The target is a nuclear transport factor 2 family protein from Streptomyces, possibly a single domain of it. The site is a hydrophobic patch of strands, bordered by a proline-rich loop, a helix and further loops. The binder is a 78-residue helical miniprotein. Every structure and every effect on binding described here is computed, not measured.

Target sequence: MSDAVLPDWFAHALEGFTAGDMERFVKIYHPDAVHEFPIGPAPAPERLEGREAIGEYLKSVPERGKFDAIDVLSVRDMGSNPQAEGELVIEAQGRGAFHDGTPFETRYVWFVKHQDRQVRNFREYVTLRLSELPD

Starting binder: SPLTKEEIEKILKEFKKAAKSGDEKKIDEFISKILKTSSTPELLDVLLNHIFFKAKNKEEANAQLKVYKKLLKKYQAQ

Here is the predicted structure of the unmutated complex.
């Protein structure tokens, strides 16, 4: 295993997410893709099956707050078989605020299975905290 | 003892109702109930994640966050 560069198609989509263009991010999922939160904080959705359900979830995110940045900390290419899919392990962190201005931080580990520049399985481990204590 | 799923669901229902009411007395009653449990830290995580992942819109999220921040401030002052 070695450090890898984030694929251009994923990086472009991630820029869309932080700019509030959720449709750009949704478009990289295969129609039958799965997005799951195996240990995600309750009551996060545990599993979203299909691009349509994933899109509904992602488009709801701006209703609750706004991301200022998502910084990629590391990318590992786990390899692939010759005919199938690749897998990336990505560490990232997010910064943003709820619409009332309260700042939050997120930290991620993503396991992304991909084929033909499309996500087949997205497994997301995420933590969330307030960046500042309330007055 | 750890909180059961049923207990968490009940608390979330009460949280949403208190936040929607906008009534400071009802909000303070909810906060007092949470602060009296030994599970307050776990419940703080549950409430924050509920706001982030489950609030239906900006208005609901803001109302719930107002209650959450008041609770957190009181918890930290203990």

I spell out binder residues in full and keep three-letter names for the target's. The binder's third helix lies between the Pro41–Pro45 loop and the patch around Phe98, Phe104 and Leu128. Its fourth runs past Asp100 toward Pro134. The starting design serves as the current lead until a candidate beats it.

The first candidate changes serine 1 to lysine, asparagine 49 to tyrosine, phenylalanine 52 to methionine and leucine 65 to phenylalanine. The serine has no stable contact, the asparagine rests on Pro41, the phenylalanine sits among Phe67, Phe98, Phe104 and Leu128, and the leucine meets Phe98 and Thr102. Once these mutations are made, the predicted interaction is severely undermined. No reliable pose emerges, so the loss cannot be traced to any one of them.

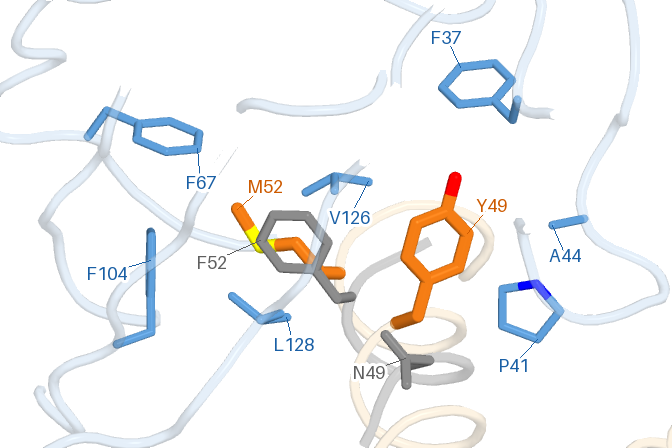
Phenylalanine 52 to methionine and asparagine 49 to tyrosine near Pro41, Phe104 and Leu128, with old side chains gray, new ones orange and target residues blue. Throughout, dashed lines are the polar contacts of just the one model drawn; the text follows the consensus of the predictions, so the two can differ.

Next come histidine 50 to phenylalanine, against Pro43, and isoleucine 51 to valine, against Phe98. This variant is predicted to bind better, and it becomes the current lead. Both positions keep their partners, while leucine 12 gains Pro43 and alanine 61 gains Arg64. A nonpolar ring may suit the proline better than histidine does, though the two mutations are not separated.

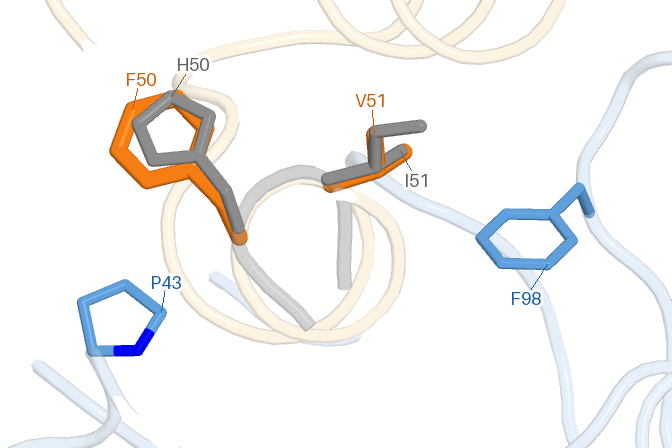
Histidine 50 to phenylalanine and isoleucine 51 to valine, with Pro43 and Phe98.

Another candidate takes isoleucine 8 to glutamine and lysine 69 to histidine. The isoleucine only grazes Ala42, whereas the lysine forms a salt bridge with Asp100, hydrogen-bonds to Thr102 and lies against Pro134. If these go ahead, the current lead is expected to remain much the better binder. The complex cannot be placed with confidence. Histidine, shorter and mostly neutral, is plausibly a poor partner for Asp100, but the glutamine may also matter.

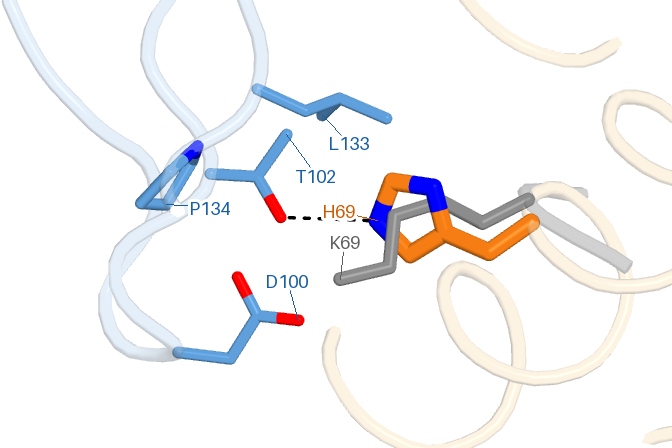
Lysine 69 to histidine beside Asp100, Thr102 and Pro134.

Phenylalanine 52 to methionine, in the hydrophobic patch, is now paired with lysine 54 to tyrosine, where the lysine leans on Pro43. The bottom line is poorer predicted binding. The tyrosine hydrogen-bonds to the Pro43 backbone and reaches Ala44, but the methionine loses Phe67 and the backbone bond to Arg64. Nearby contacts with Glu63 and Arg64 also go, suggesting that this edge has loosened.

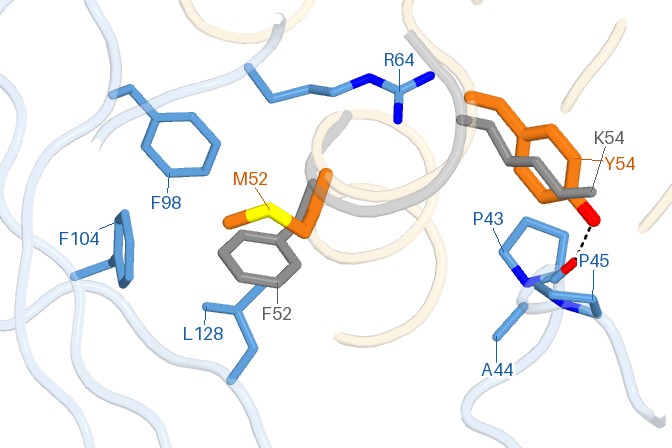
Phenylalanine 52 to methionine and lysine 54 to tyrosine, with Pro43, Arg64 and Phe98.

The following candidate combines phenylalanine 52 to methionine with lysine 58 to arginine. That lysine touches His99 and shares a backbone hydrogen bond with Glu63. What this produces in the model is weaker binding. The arginine keeps His99 but loses the Glu63 bond, and the methionine again misses Phe67. The shared mutation suggests that a flexible chain fills this aromatic patch less well than a ring.

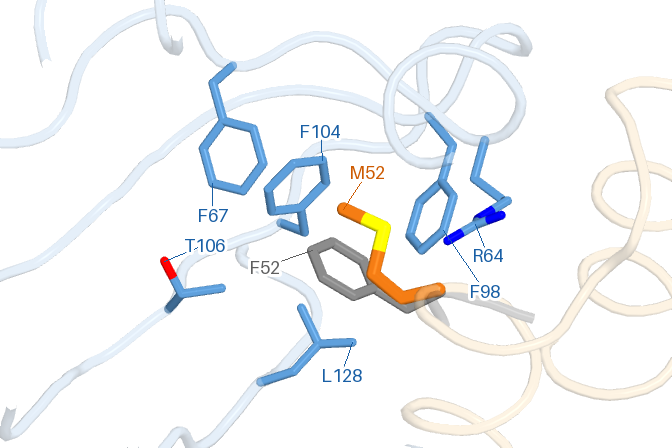
Phenylalanine 52 to methionine among Phe67, Phe98, Phe104 and Leu128.

Then we have phenylalanine 53 to valine, lysine 54 to tryptophan, lysine 69 to isoleucine and glutamine 76 to tryptophan. Phenylalanine 53 lies against Pro41, Ala44 and Tyr57, the lysines meet Pro43 and Asp100 respectively, and the glutamine touches Leu133. Per the model, binding moves sharply downward, with no dependable pose. Removing both a large ring and the charge facing Asp100 could account for it.

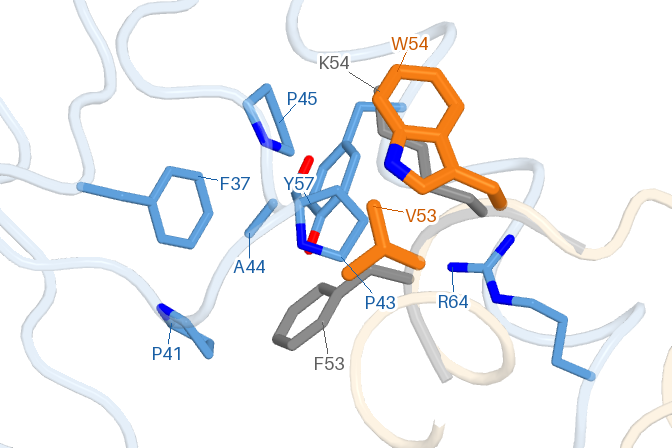
Phenylalanine 53 to valine and lysine 54 to tryptophan, overlaid on the earlier pose near Pro41, Pro43 and Tyr57.

Lysine 54 to leucine, at Pro43, comes with lysine 69 to arginine, at Asp100. Once both are in, the modelled interaction is badly undermined, and the binder finds no convincing position. Arginine keeps the positive charge, so charge at 69 alone does not seem to secure this interface.

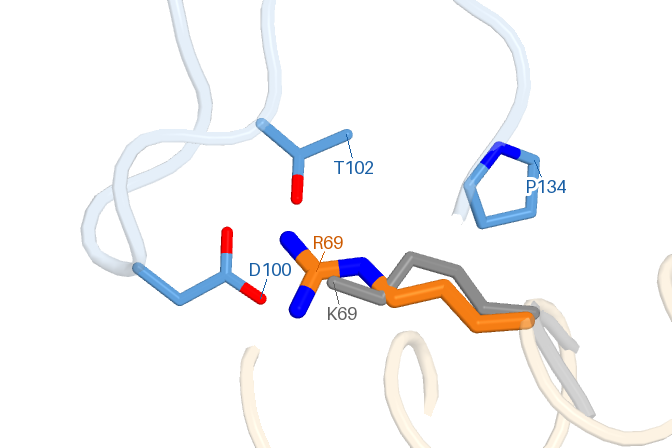
Lysine 69 to arginine, overlaid on the earlier pose with Asp100, Thr102 and Pro134.

The next set is isoleucine 8 to tyrosine, phenylalanine 53 to lysine, lysine 56 to asparagine and tyrosine 68 to glutamate. Positions 8 and 56 just brush Ala42 and Glu63, while the rings at 53 and 68 cover Pro41 and Leu130, respectively. This variant is expected to bind far worse. Its placement is uncertain, but putting charges against two nonpolar surfaces is a likely cost.

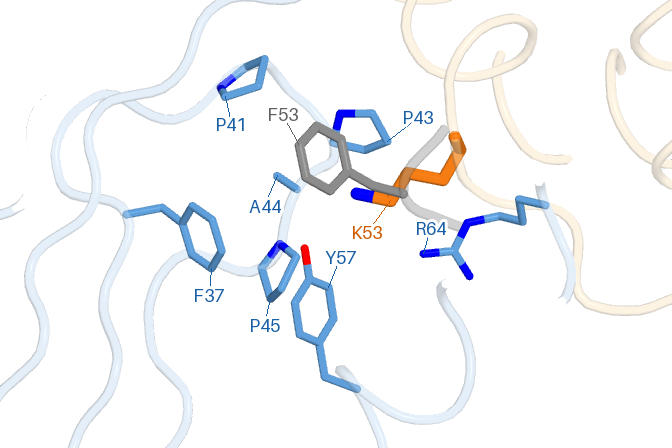
Phenylalanine 53 to lysine, overlaid on the earlier pose near Pro41, Ala44 and Tyr57.

Phenylalanine 53 to glycine, between Pro41 and Tyr57, is tried with asparagine 57 to arginine, at a loop position skimming Glu63. If these go ahead, the current lead is predicted to stay far ahead. Again there is no trustworthy pose. Glycine would remove the ring's packing and could destabilize the helix.

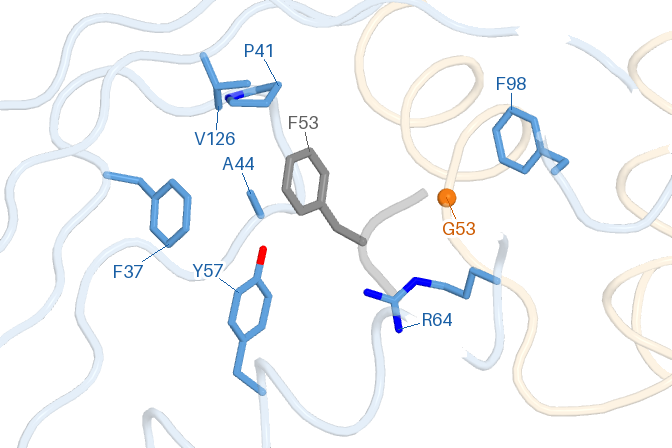
Phenylalanine 53 to glycine, overlaid on the earlier pose with Pro41, Ala44 and Tyr57.

Lysine 54 to tyrosine, at Pro43, returns with leucine 65 to methionine, at Phe98 and Thr102. The bottom line is improved predicted binding, making this the current lead. The tyrosine bonds to the Pro43 backbone and stretches along Pro43, Ala44 and Pro45, and the methionine adds Asp100. Asparagine 49 also gains a bond to the Ala42 backbone. Broader coverage of the loop may help, and the tyrosine's earlier setback now looks more attributable to methionine 52.

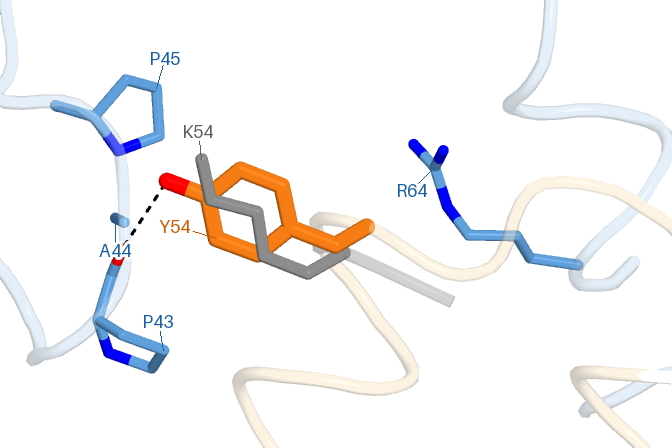
Lysine 54 to tyrosine alongside Pro43, Ala44 and Pro45.

The next candidate carries leucine 48 to histidine, alanine 61 to valine, asparagine 62 to aspartate and lysine 69 to arginine. The leucine contacts Phe98, Leu128 and Leu130, the alanine grazes Glu63 and Arg64, the asparagine bonds to the Asp100 backbone, and the lysine pairs with its side chain. What they produce is much weaker computed binding. The histidine keeps its neighbors and the arginine its salt bridge, but the aspartate loses the backbone bond and the fourth helix loses contacts with Pro134 and Asp135. A polar ring in a greasy patch and an acid near Asp100 are both plausible liabilities.

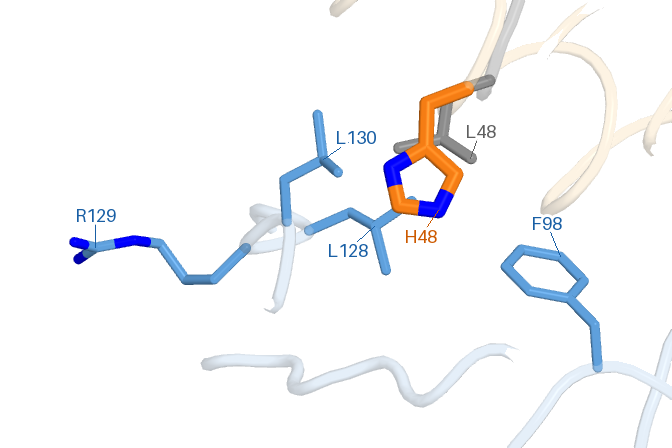
Leucine 48 to histidine with Phe98, Leu128 and Leu130.

Threonine 37 to asparagine and asparagine 57 to serine alter two loop positions, the former without a lasting target contact and the latter brushing Glu63. Per the model, binding moves neither up nor down appreciably, and the current lead stays. Both positions remain peripheral. Asparagine 49 loses its Ala42 bond, apparently at little cost.

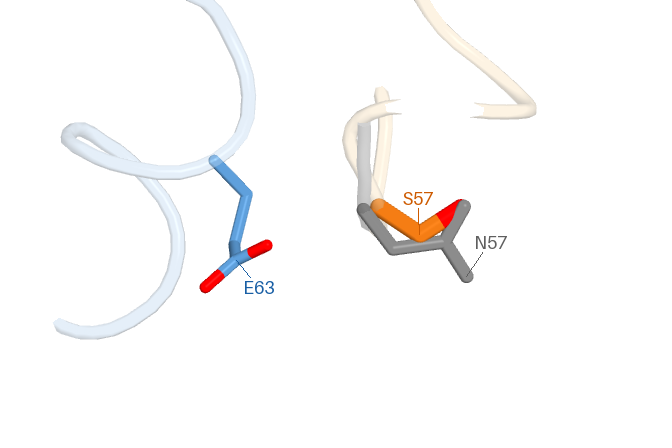
Asparagine 57 to serine near Glu63.

Alanine 61 to isoleucine, beside Glu63 and Arg64, is combined with leucine 72 to lysine, where the leucine rests on Pro134. Once they are made, the predicted interaction is greatly weakened. The isoleucine gains Arg64 and Phe98, but the lysine leaves Pro134, and bonds to the Asp100 and Asp135 backbones disappear. Either added bulk or lost hydrophobic packing may shift the fourth helix.

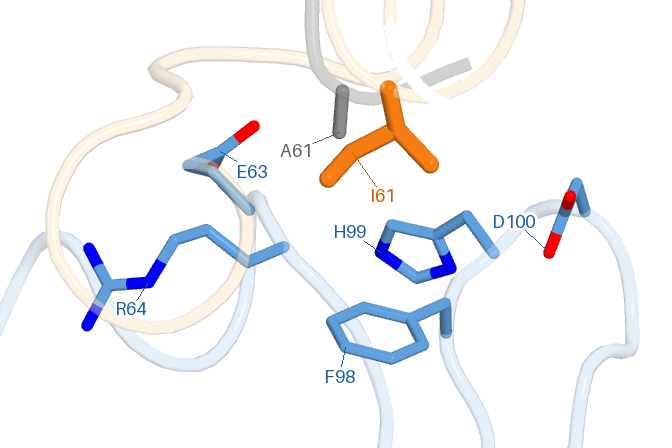
Alanine 61 to isoleucine near Glu63, Arg64 and Phe98.

Asparagine 57 to serine now accompanies alanine 61 to threonine, both at positions lightly touching Glu63. The variant is predicted to bind about equally, so it is not carried forward. The threonine bonds to the Glu63 backbone and lies against Arg64, while phenylalanine 53 trades Phe37 and Tyr57 for Val126. Gains and losses may simply cancel.

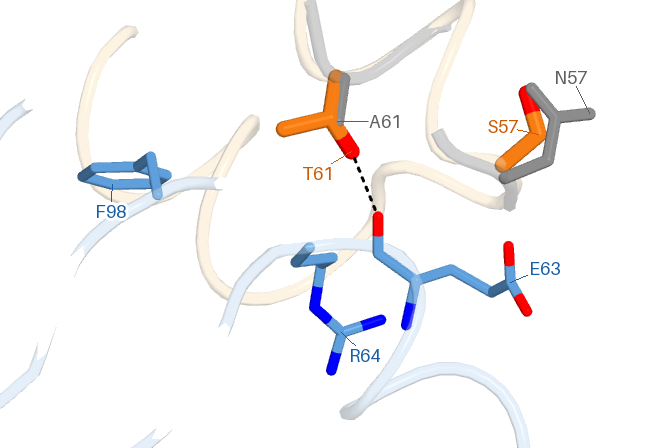
Alanine 61 to threonine and asparagine 57 to serine, with Glu63 and Arg64.

Another set changes aspartate 45 to tyrosine, asparagine 49 to leucine, valine 51 to glutamine and asparagine 62 to glutamine. The aspartate skims Ala42, the valine meets Phe98, and the asparagines bond to the Ala42 and Asp100 backbones. If these go ahead, the current lead is expected to be by far the better binder. No credible pose results. Disturbed hydrogen bonds and a polar group against Phe98 could each contribute.

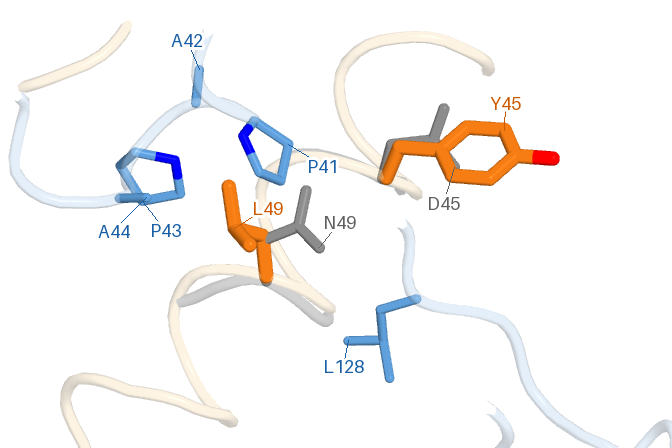
Asparagine 49 to leucine and aspartate 45 to tyrosine, overlaid on the earlier pose near Pro41, Ala42 and Pro43.

Leucine 44 to valine and tyrosine 54 to methionine join asparagine 57 to serine and alanine 61 to threonine. The leucine has no regular target contact, the tyrosine lines Pro43 through Pro45, and the other two graze Glu63. The bottom line is better predicted binding, and this becomes the current lead. The threonine again engages Glu63 and Arg64, and phenylalanine 53 gains a backbone bond to Tyr57, yet the methionine touches the loop only lightly. Since serine and threonine together were neutral, the gain presumably involves position 44 or 54, though the contacts do not explain how.

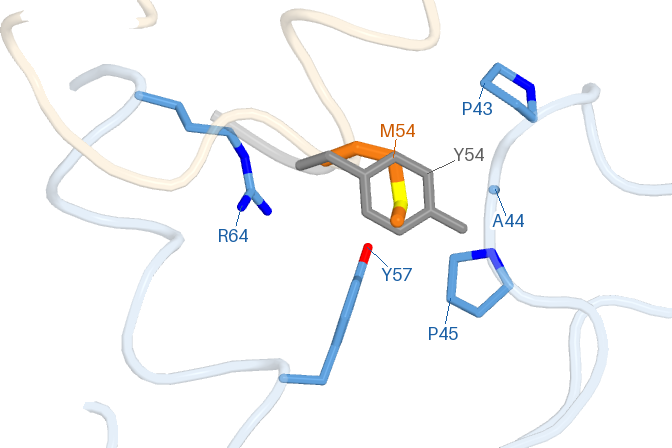
Tyrosine 54 to methionine near Pro43, Pro45, Tyr57 and Arg64.

That candidate is the best overall, with a confidently modelled interface and far better predicted binding than the start. It carries valine 44, phenylalanine 50, valine 51, methionine 54, serine 57, threonine 61 and methionine 65.

Final binder: SPLTKEEIEKILKEFKKAAKSGDEKKIDEFISKILKTSSTPELVDVLLNFVFFMAKSKEETNAQMKVYKKLLKKYQAQ

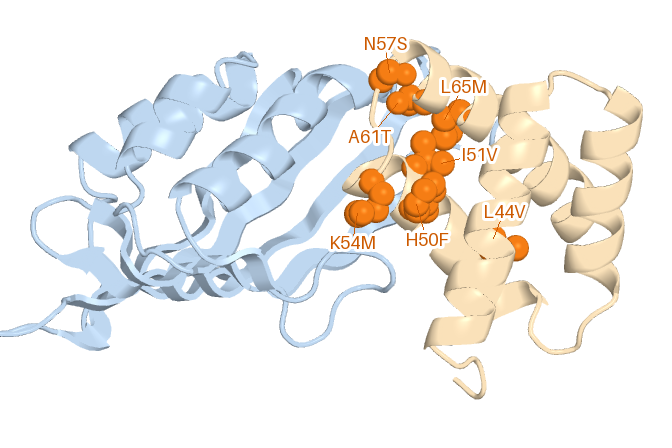
The final complex, with the target pale blue, the binder pale orange and side chains that differ from the start as orange spheres.

For this target, the predictions favor a nonpolar center: leucine 48, valine 51 and methionine 65 around Phe98, phenylalanine 52 against Phe104 and Leu128, and phenylalanines 50 and 53 on the proline-rich loop. At the rim they favor lysine 69 facing Asp100, leucine 72 on Pro134, and preserved backbone bonds to Glu63 and Arg64. Position 54 accepts tyrosine or methionine, position 61 alanine or threonine, and position 57 asparagine or serine. They disfavor replacing the rings at 52 and 53, substituting lysine 69, and putting polar or charged groups on the hydrophobic contacts, although all of these inferences come from mutations made in combination.